# Shaping a nanobody against a Hexamita inflata peptidylprolyl isomerase

A helical tyrosine is the landmark of this site, with an aromatic pocket on one side and a leucine-rich loop on the other. The target is a peptidylprolyl isomerase from Hexamita inflata, possibly a single domain of it, and the binder is a nanobody. All structures and outcomes here are computed rather than measured, so real binding may differ.

Target: MNIEKKILRPGDGQHFPLRGQTITIHYTGAFTNKTVFDSSRHRNQVYRFRLGLDQTIKAFDIFYQMSLREHVVIKVPWQLAYGELGLPNVVPPKTDVMFDLELLKID

Starting nanobody: QVQLVESGGGLVQAGGSLRLSCAASGFTSDYKLFYWYRQAPGKEREWVAAISLSSNIIRYADSVKGRFTISRDNAKNTVYLQMNSLKPEDTAVYYCNVRERLGIIAFERYWGQGTQVTVSA

Predicted complex (target, then binder):
Amino acid sequence: MNIEKKILRPGDGQHFPLRGQTITIHYTGAFTNKTVFDSSRHRNQVYRFRLGLDQTIKAFDIFYQMSLREHVVIKVPWQLAYGELGLPNVVPPKTDVMFDLELLKID
Amino acid sequence: QVQLVESGGGLVQAGGSLRLSCAASGFTSDYKLFYWYRQAPGKEREWVAAISLSSNIIRYADSVKGRFTISRDNAKNTVYLQMNSLKPEDTAVYYCNVRERLGIIAFERYWGQGTQVTVSA
Repeated sequence: MNIEKKILRPGDGQHFPLRGQTITIHYTGAFTNKTVFDSSRHRNQVYRFRLGLDQTIKAFDIFYQMSLREHVVIKVPWQLAYGELGLPNVVPPKTDVMFDLELLKID
Repeated sequence: QVQLVESGGGLVQAGGSLRLSCAASGFTSDYKLFYWYRQAPGKEREWVAAISLSSNIIRYADSVKGRFTISRDNAKNTVYLQMNSLKPEDTAVYYCNVRERLGIIAFERYWGQGTQVTVSA
């Protein structure tokens, strides 16, 4: 299982988040046909979580490989996203997804 | 505090049956996705079956379809795995895993300690 990553804007190349740190991000989740199912940008509200503590879908561990201000699009195999059951009423079972991710702040 | 307790494992001859239980407590929401996984010696943990309690969607791995049945007892907050027509290759530690939905990308994940199933030829 592998995440395909395309860099839209490189980060600073120096500041990478560590396990347990709170990071501030923007994200947009879409199906492979580009239909959006969720977006922090559409809400005008950043998302904050502690990296590496199982608080999100597994694919967000990609932030370990992103430096501050990095902006990427990832294609995520369903095993690292919503799995065998999907997310009822939002993401079907066994569905690959895409995420636009931006690392805004590392605390 | 969330707790998952698996039970029902044991030693059984090929062709036999076992029923595993996963008793769950301490959750703060009704939006739970229950998973059974197993891990044989020297192999990676593999998914076996899953049930979404909110939508009653059930899925099985191909290797167990027709032999295993997942079910639930909401009054006891317990999920079961009925394993019939057991084969030696079903020998593994079986784990209960629960993903509690908190949002579209936000989840909490919990694992039980596992229960051993040994199927003799």

Numbering is sequential along each chain, not by an antibody scheme. The landmark is target Y82. Binder I105, in CDR3, sits among target Y27, Y47, F60 and F99, while CDR1 and CDR2 meet the target loop around L85 and P88. Every replacement is made on the binder, and each design is compared with the baseline, the best design up to that point.

## CDR3 and the aromatic pocket

Benchmarked against the starting baseline, R101->M + R109->S ranks about equally for predicted binding. Methionine keeps the contact with target L87 but cannot make arginine's hydrogen bond to the P88 backbone, and serine gives up the bond to the target T56 backbone. Those bonds look dispensable, or are offset by small packing changes. The baseline stays.

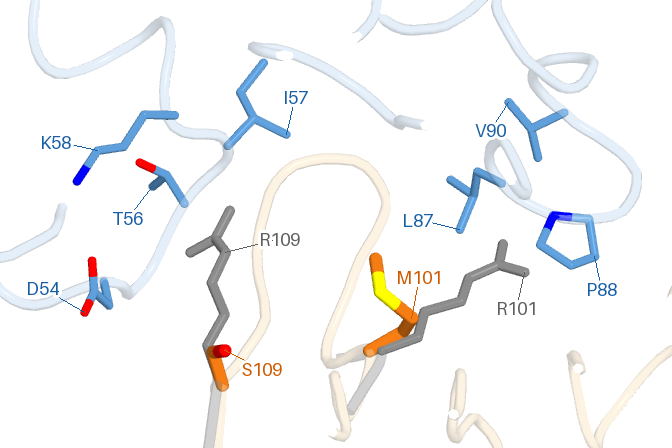
R101->M + R109->S near target D54, T56, L87 and P88, with old side chains gray, new ones orange and target residues blue. Each close-up shows one of several predicted models, with close polar atoms joined by dashes; the text counts only contacts that most of the models share.

I105->L probably makes a worse binder and is dropped. Isoleucine fills the pocket while its backbone hydrogen bonds to that of target I57; with leucine, no reliable pose emerges. The two are isomers, so shape is the likely issue: leucine branches one carbon farther from the backbone.

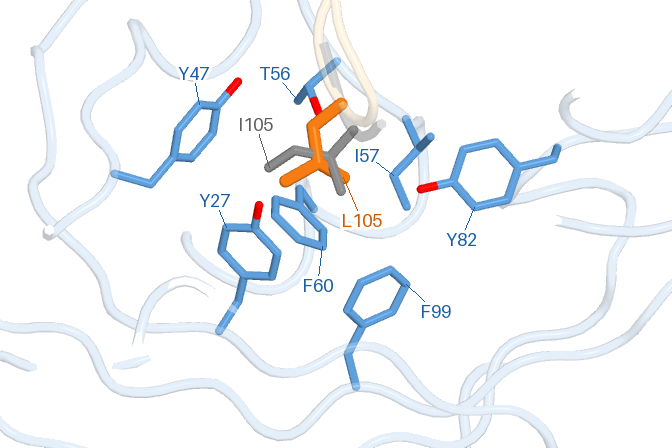
I105->L among target Y27, Y47, F60 and F99.

With S55->Y + I105->Y, the predicted grip loosens greatly. Binder S55 had rested against target P88, and the variant cannot be placed with confidence. A tyrosine may be too large for the pocket, though either replacement could be responsible.

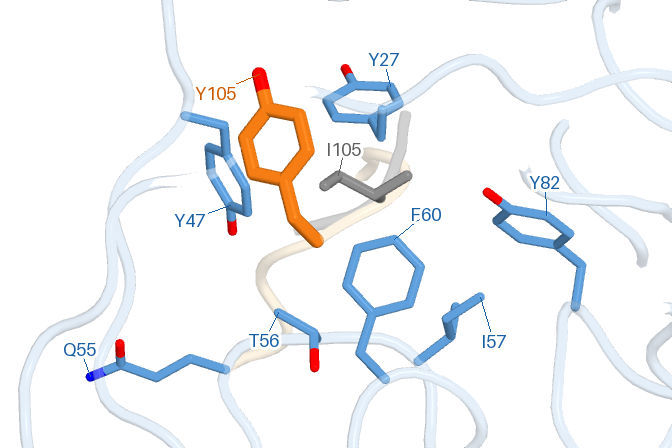
I105->Y with target Y27, Y47, F60 and Y82.

Versus the baseline, F34->Y + I104->D is predicted to bind far worse. Binder F34 only grazes target L85, whereas I104 lies against target F37, D38, L87 and V90. There is no dependable new pose, but putting a carboxylate beside D38 is a plausible cost.

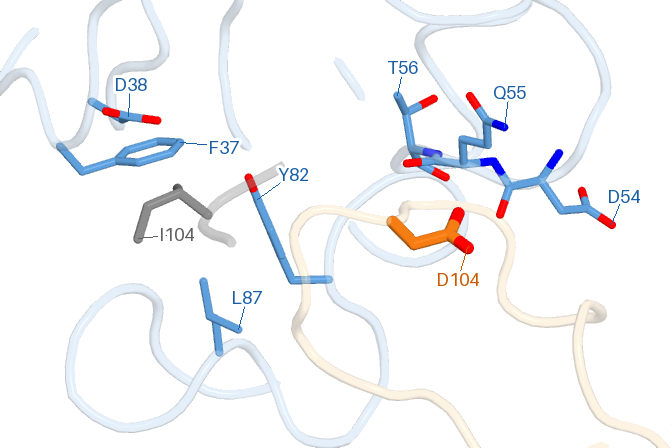
I104->D, laid onto the earlier pose, near target F37, D38, Y82 and L87.

S54->R + G103->Y ranks lower for predicted binding. The original small residues merely brush target P88 and L87, respectively. Added bulk might disturb either loop, but without a trustworthy pose the cause stays open. The starting design remains the baseline.

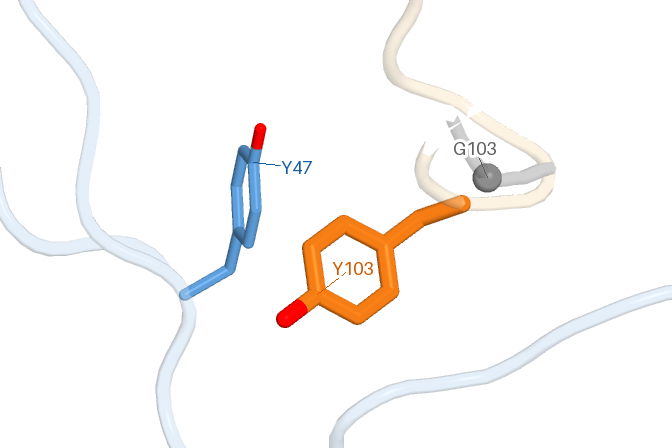
G103->Y beside target Y47.

## The loop around target L85

L33->W + I51->D is probably a neutral change and is not kept. Binder L33 had leaned on target L85, with I51 just within reach, and neither new residue holds a steady contact. The pose shifts: binder W47 and A50 leave the target, while Y31 finds target P88, which may compensate.

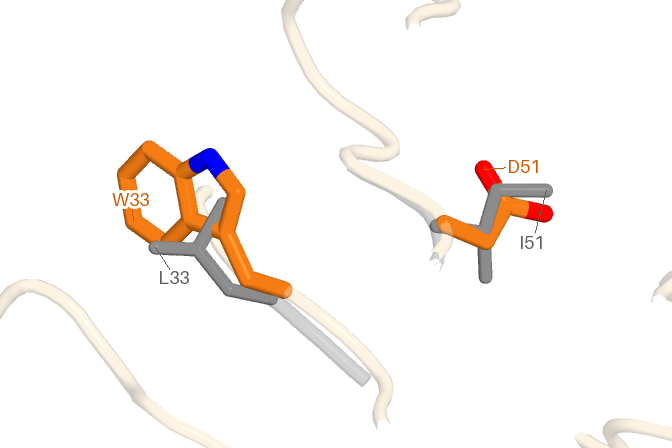
L33->W + I51->D, with the old binder laid onto the new pose and no target residue close enough to draw.

The predicted grip of the L33->D variant tightens, making it the new baseline. Aspartate still touches target L85. Binder R99 now hydrogen bonds to the backbone of target Y82 and G86, while binder R109 lets go of target T56. The acid may help orient R99, an indirect way for a charge to be useful beside a hydrophobic residue.

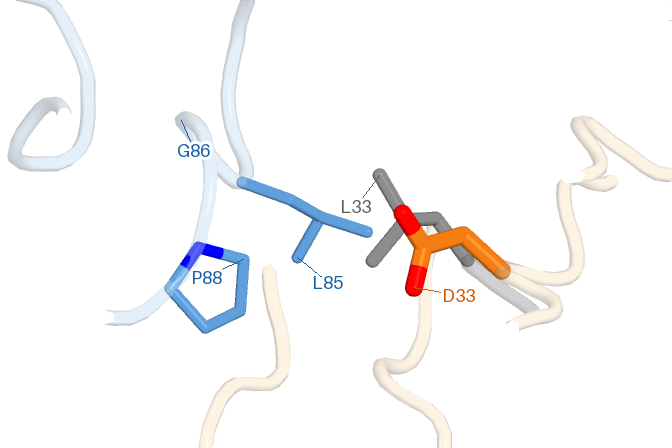
L33->D next to target L85, G86 and P88.

## The pocket and its rim

Versus this baseline, R99->P + I105->R is expected to bind far worse, and it yields no convincing pose. Proline cannot make R99's bonds to the target backbone, and arginine would bring a long, charged side chain into the aromatic pocket. Either could be enough.

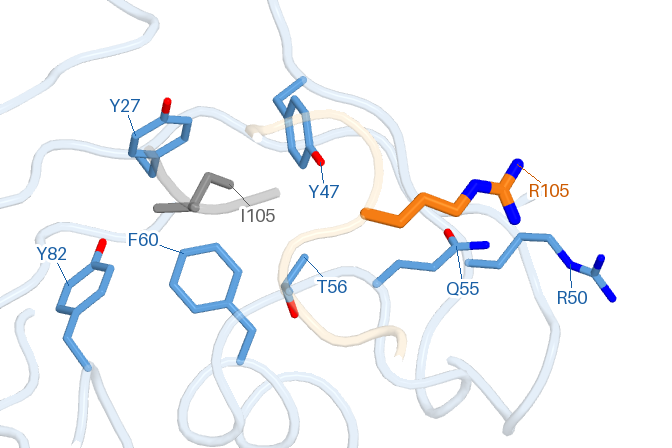
I105->R, laid onto the earlier pose, with target Y27, Y47, F60 and Y82.

R59->F + I105->W ranks far lower for predicted binding. Binder R59 had lain along target E84 and P93, and again the pose is unresolved. Tryptophan overfilling the pocket would fit the earlier results at 105, although it is not tested alone.

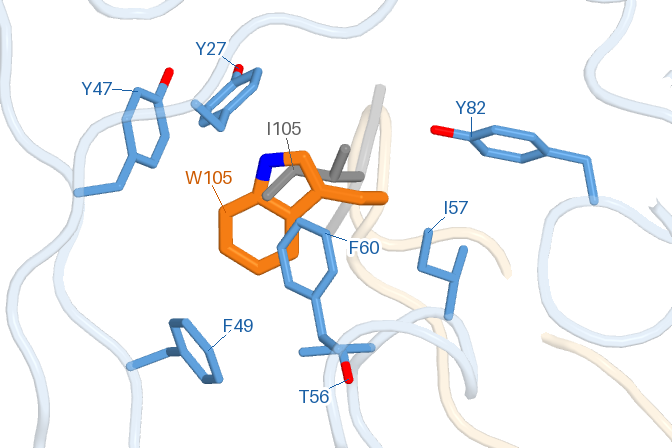
I105->W amid target Y27, Y47, F49 and F60.

Y35->W + R59->K probably makes no real difference, so the baseline holds. Tryptophan keeps the contact with target L85 and adds a hydrogen bond to E84, while lysine retains target P93 but loses E84. The gain and loss may simply cancel.

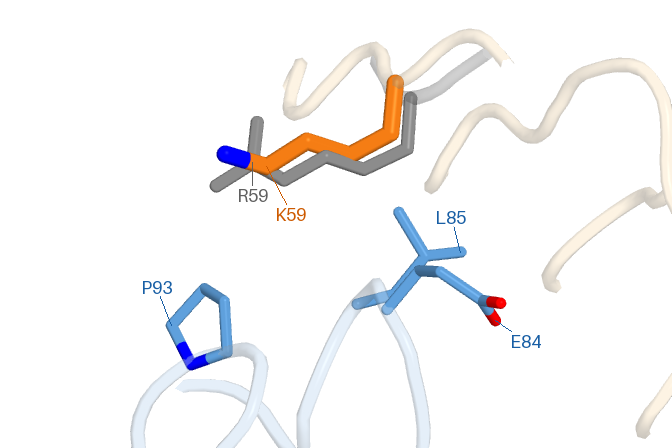
R59->K near target E84, L85 and P93.

With I104->T + I105->V, the modelled grip tightens, and both are carried forward. Threonine gives up target V90 but adds a hydrogen bond to D38, keeping the backbone bond to Y82. Valine preserves isoleucine's pocket contacts and its bond to target I57. A hydroxyl suits the acidic rim, and valine shares isoleucine's beta branch, but their contributions cannot be separated.

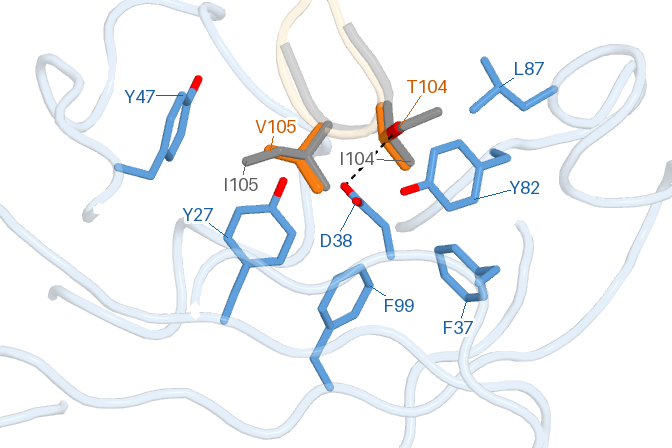
I104->T + I105->V with target Y27, D38, Y47, Y82 and F99.

## The flanks of target Y82

Versus the baseline, R99->K is predicted to bind about equally well and is not adopted. Lysine loses the bonds to the target Y82 and G86 backbone and only skims A81. Those bonds therefore seem unnecessary here, which weakens them as the explanation for D33's benefit.

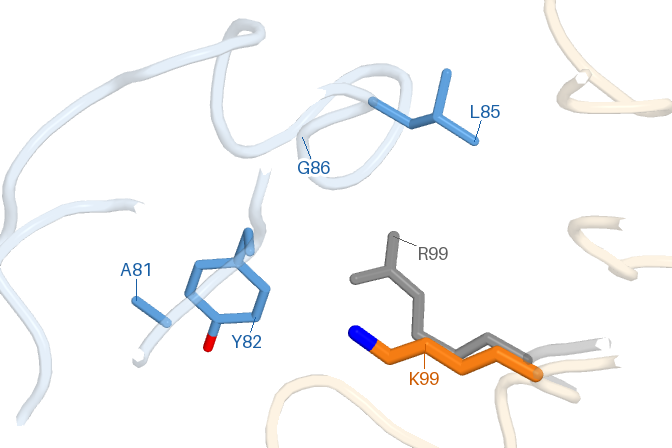
R99->K near target A81, Y82 and G86.

A50->Y + F107->Q ranks far lower for predicted binding. Glutamine keeps the backbone bond to target Q55 and the contact with T56, but loses phenylalanine's packing against target I57, Y82 and L87. Tyrosine extends position 50 from target L85 to P88, while binder D33 and R99 lose their contacts. Lost hydrophobic cover and crowding are both plausible causes.

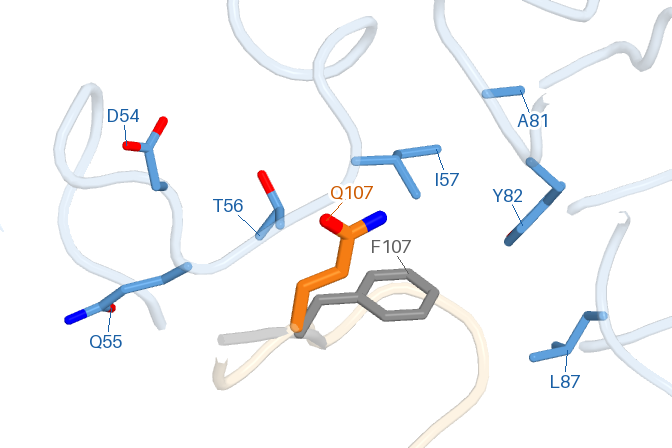
F107->Q with target Q55, T56, I57, Y82 and L87.

S54->L + R101->W probably gives a better binder and becomes the baseline. Leucine reaches target P88, where serine had no steady contact. Tryptophan covers target I57, Y82 and L87, where arginine met only L87. Binder F107 trades target Y82 for D54, and binder R109 forms a salt bridge with that aspartate. Broader nonpolar burial likely helps, with the credit shared.

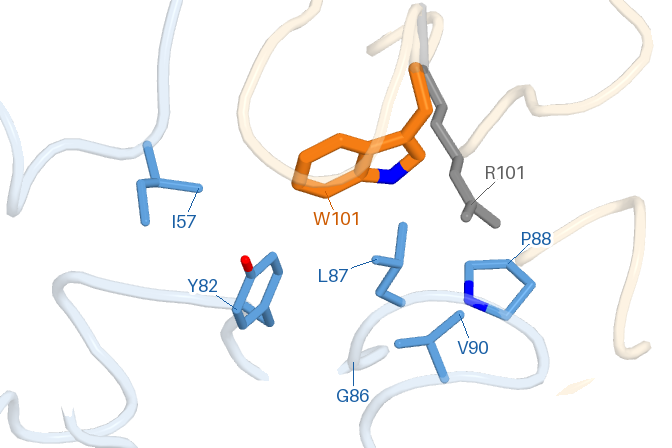
R101->W against target I57, Y82 and L87.

The predicted grip of D33->Y + F107->G loosens sharply. Tyrosine adds packing and backbone hydrogen bonds along target L85 and G86. Glycine keeps the bond to target Q55 but cannot cover D54, T56 or I57; the R109 salt bridge goes, as does binder V105's bond to target I57. The extra loop contacts apparently cannot offset a disturbed CDR3.

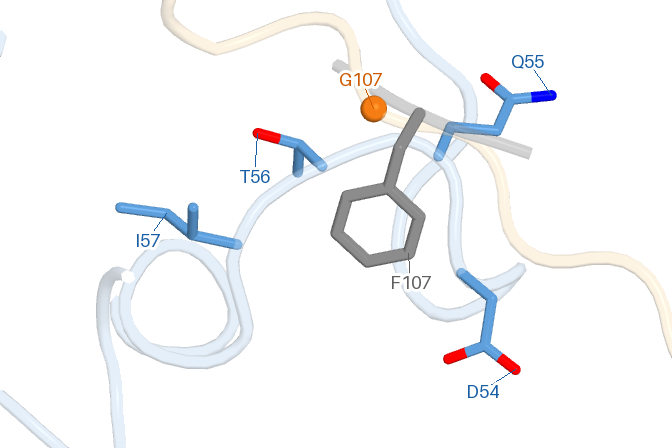
F107->G beside target D54, Q55, T56 and I57.

## The edges of the interface

Versus the baseline, Y31->N + I58->T is predicted to bind better, and both are kept. Neither original residue has a steady contact. Asparagine only brushes target L87 and P88, threonine stays clear, and binder I57 loses target L85. The contacts do not explain this gain.

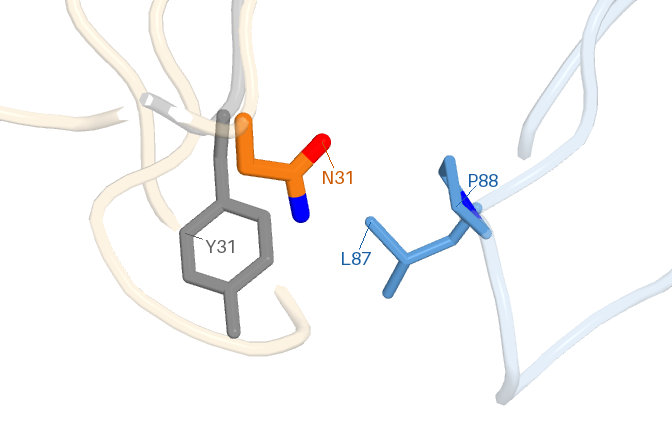
Y31->N near target L87 and P88.

G103->E + F107->L ranks lower for predicted binding. Glutamate just reaches target Y47. Leucine keeps target T56, I57 and the Q55 backbone bond but loses D54, and new backbone bonds from binder R109 to target D54 and T56 do not rescue the design. The smaller side chain at 107 or the loss of glycine's flexibility could be responsible.

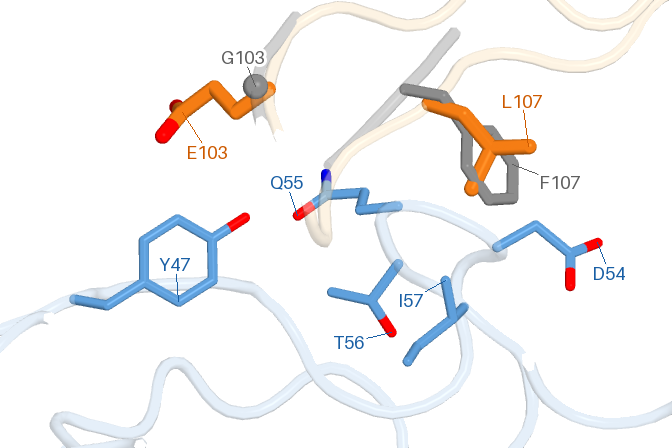
G103->E + F107->L with target Y47, D54, T56 and I57.

K32->L + R59->T is probably an improvement and becomes the baseline. Position 32 has no steady contact either way. Threonine leaves target P93, hydrogen bonds to E84 and sits against L85. Binder I57 regains target L85 and A106 meets target Y47, while binder Y35, W47 and A50 lose their contacts. The short hydroxyl side chain may seat the loop better, though L32 could contribute indirectly.

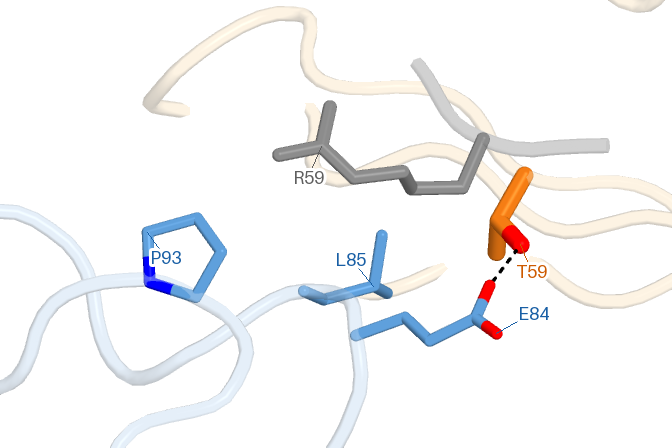
R59->T with target E84, L85 and P93.

With D33->N, the predicted grip loosens, so aspartate stays. Asparagine still touches target L85, and binder A50 even regains it, so contacts do not account for the loss. Since the two side chains are similar in size, the negative charge probably matters.

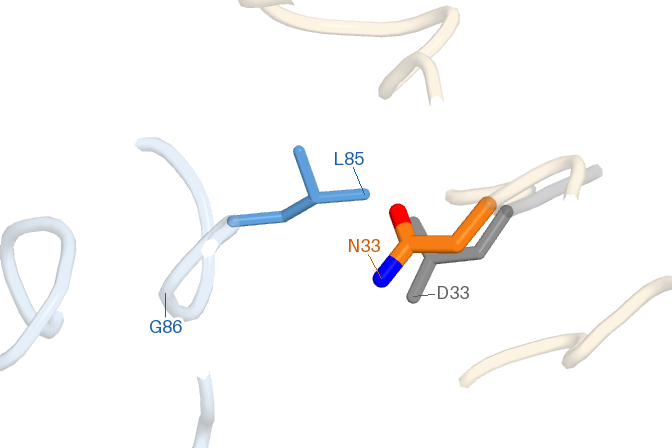
D33->N beside target L85 and G86.

## What this target wants

The best design carries Y31->N + K32->L + L33->D + S54->L + I58->T + R59->T + R101->W + I104->T + I105->V. It is predicted to bind far better than the start, with a confidently modelled interface.

Final nanobody: QVQLVESGGGLVQAGGSLRLSCAASGFTSDNLDFYWYRQAPGKEREWVAAISLLSNITTYADSVKGRFTISRDNAKNTVYLQMNSLKPEDTAVYYCNVREWLGTVAFERYWGQGTQVTVSA

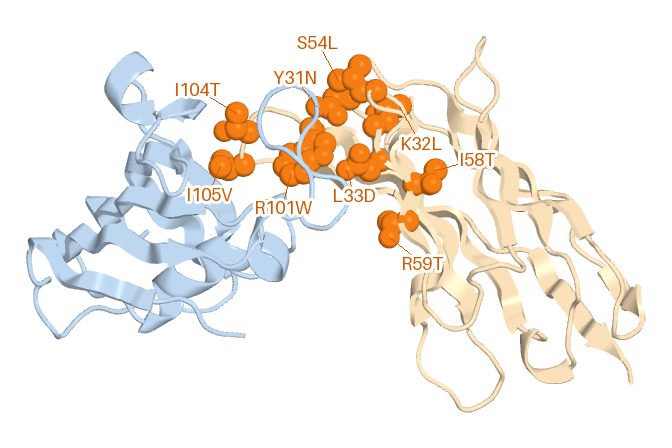
The final complex, with the target pale blue, the binder pale orange and side chains that differ from the start as orange spheres.

The predictions favor a small, beta-branched hydrophobe at binder 105, valine or isoleucine, seated among target Y27, Y47, F60 and F99. Around it, the binder's backbone at 104, 105 and 107 hydrogen bonds to target Y82, I57 and Q55. The favored neighbors are threonine at 104 facing target D38, tryptophan at 101 over target I57, Y82 and L87, and phenylalanine at 107, with R109 pairing with target D54.

Along the target's E84 to P88 loop, the predictions favor binder aspartate at 33, leucine at 54 and threonine at 59. Of these, only the aspartate is tested alone.

Avoid leucine at 105 and asparagine at 33. Large or charged residues at 105, an acid at 104 and smaller residues at 107 are also disfavored, though that evidence comes from paired replacements. Extra hydrogen bonds alone are a poor guide to predicted binding on this surface.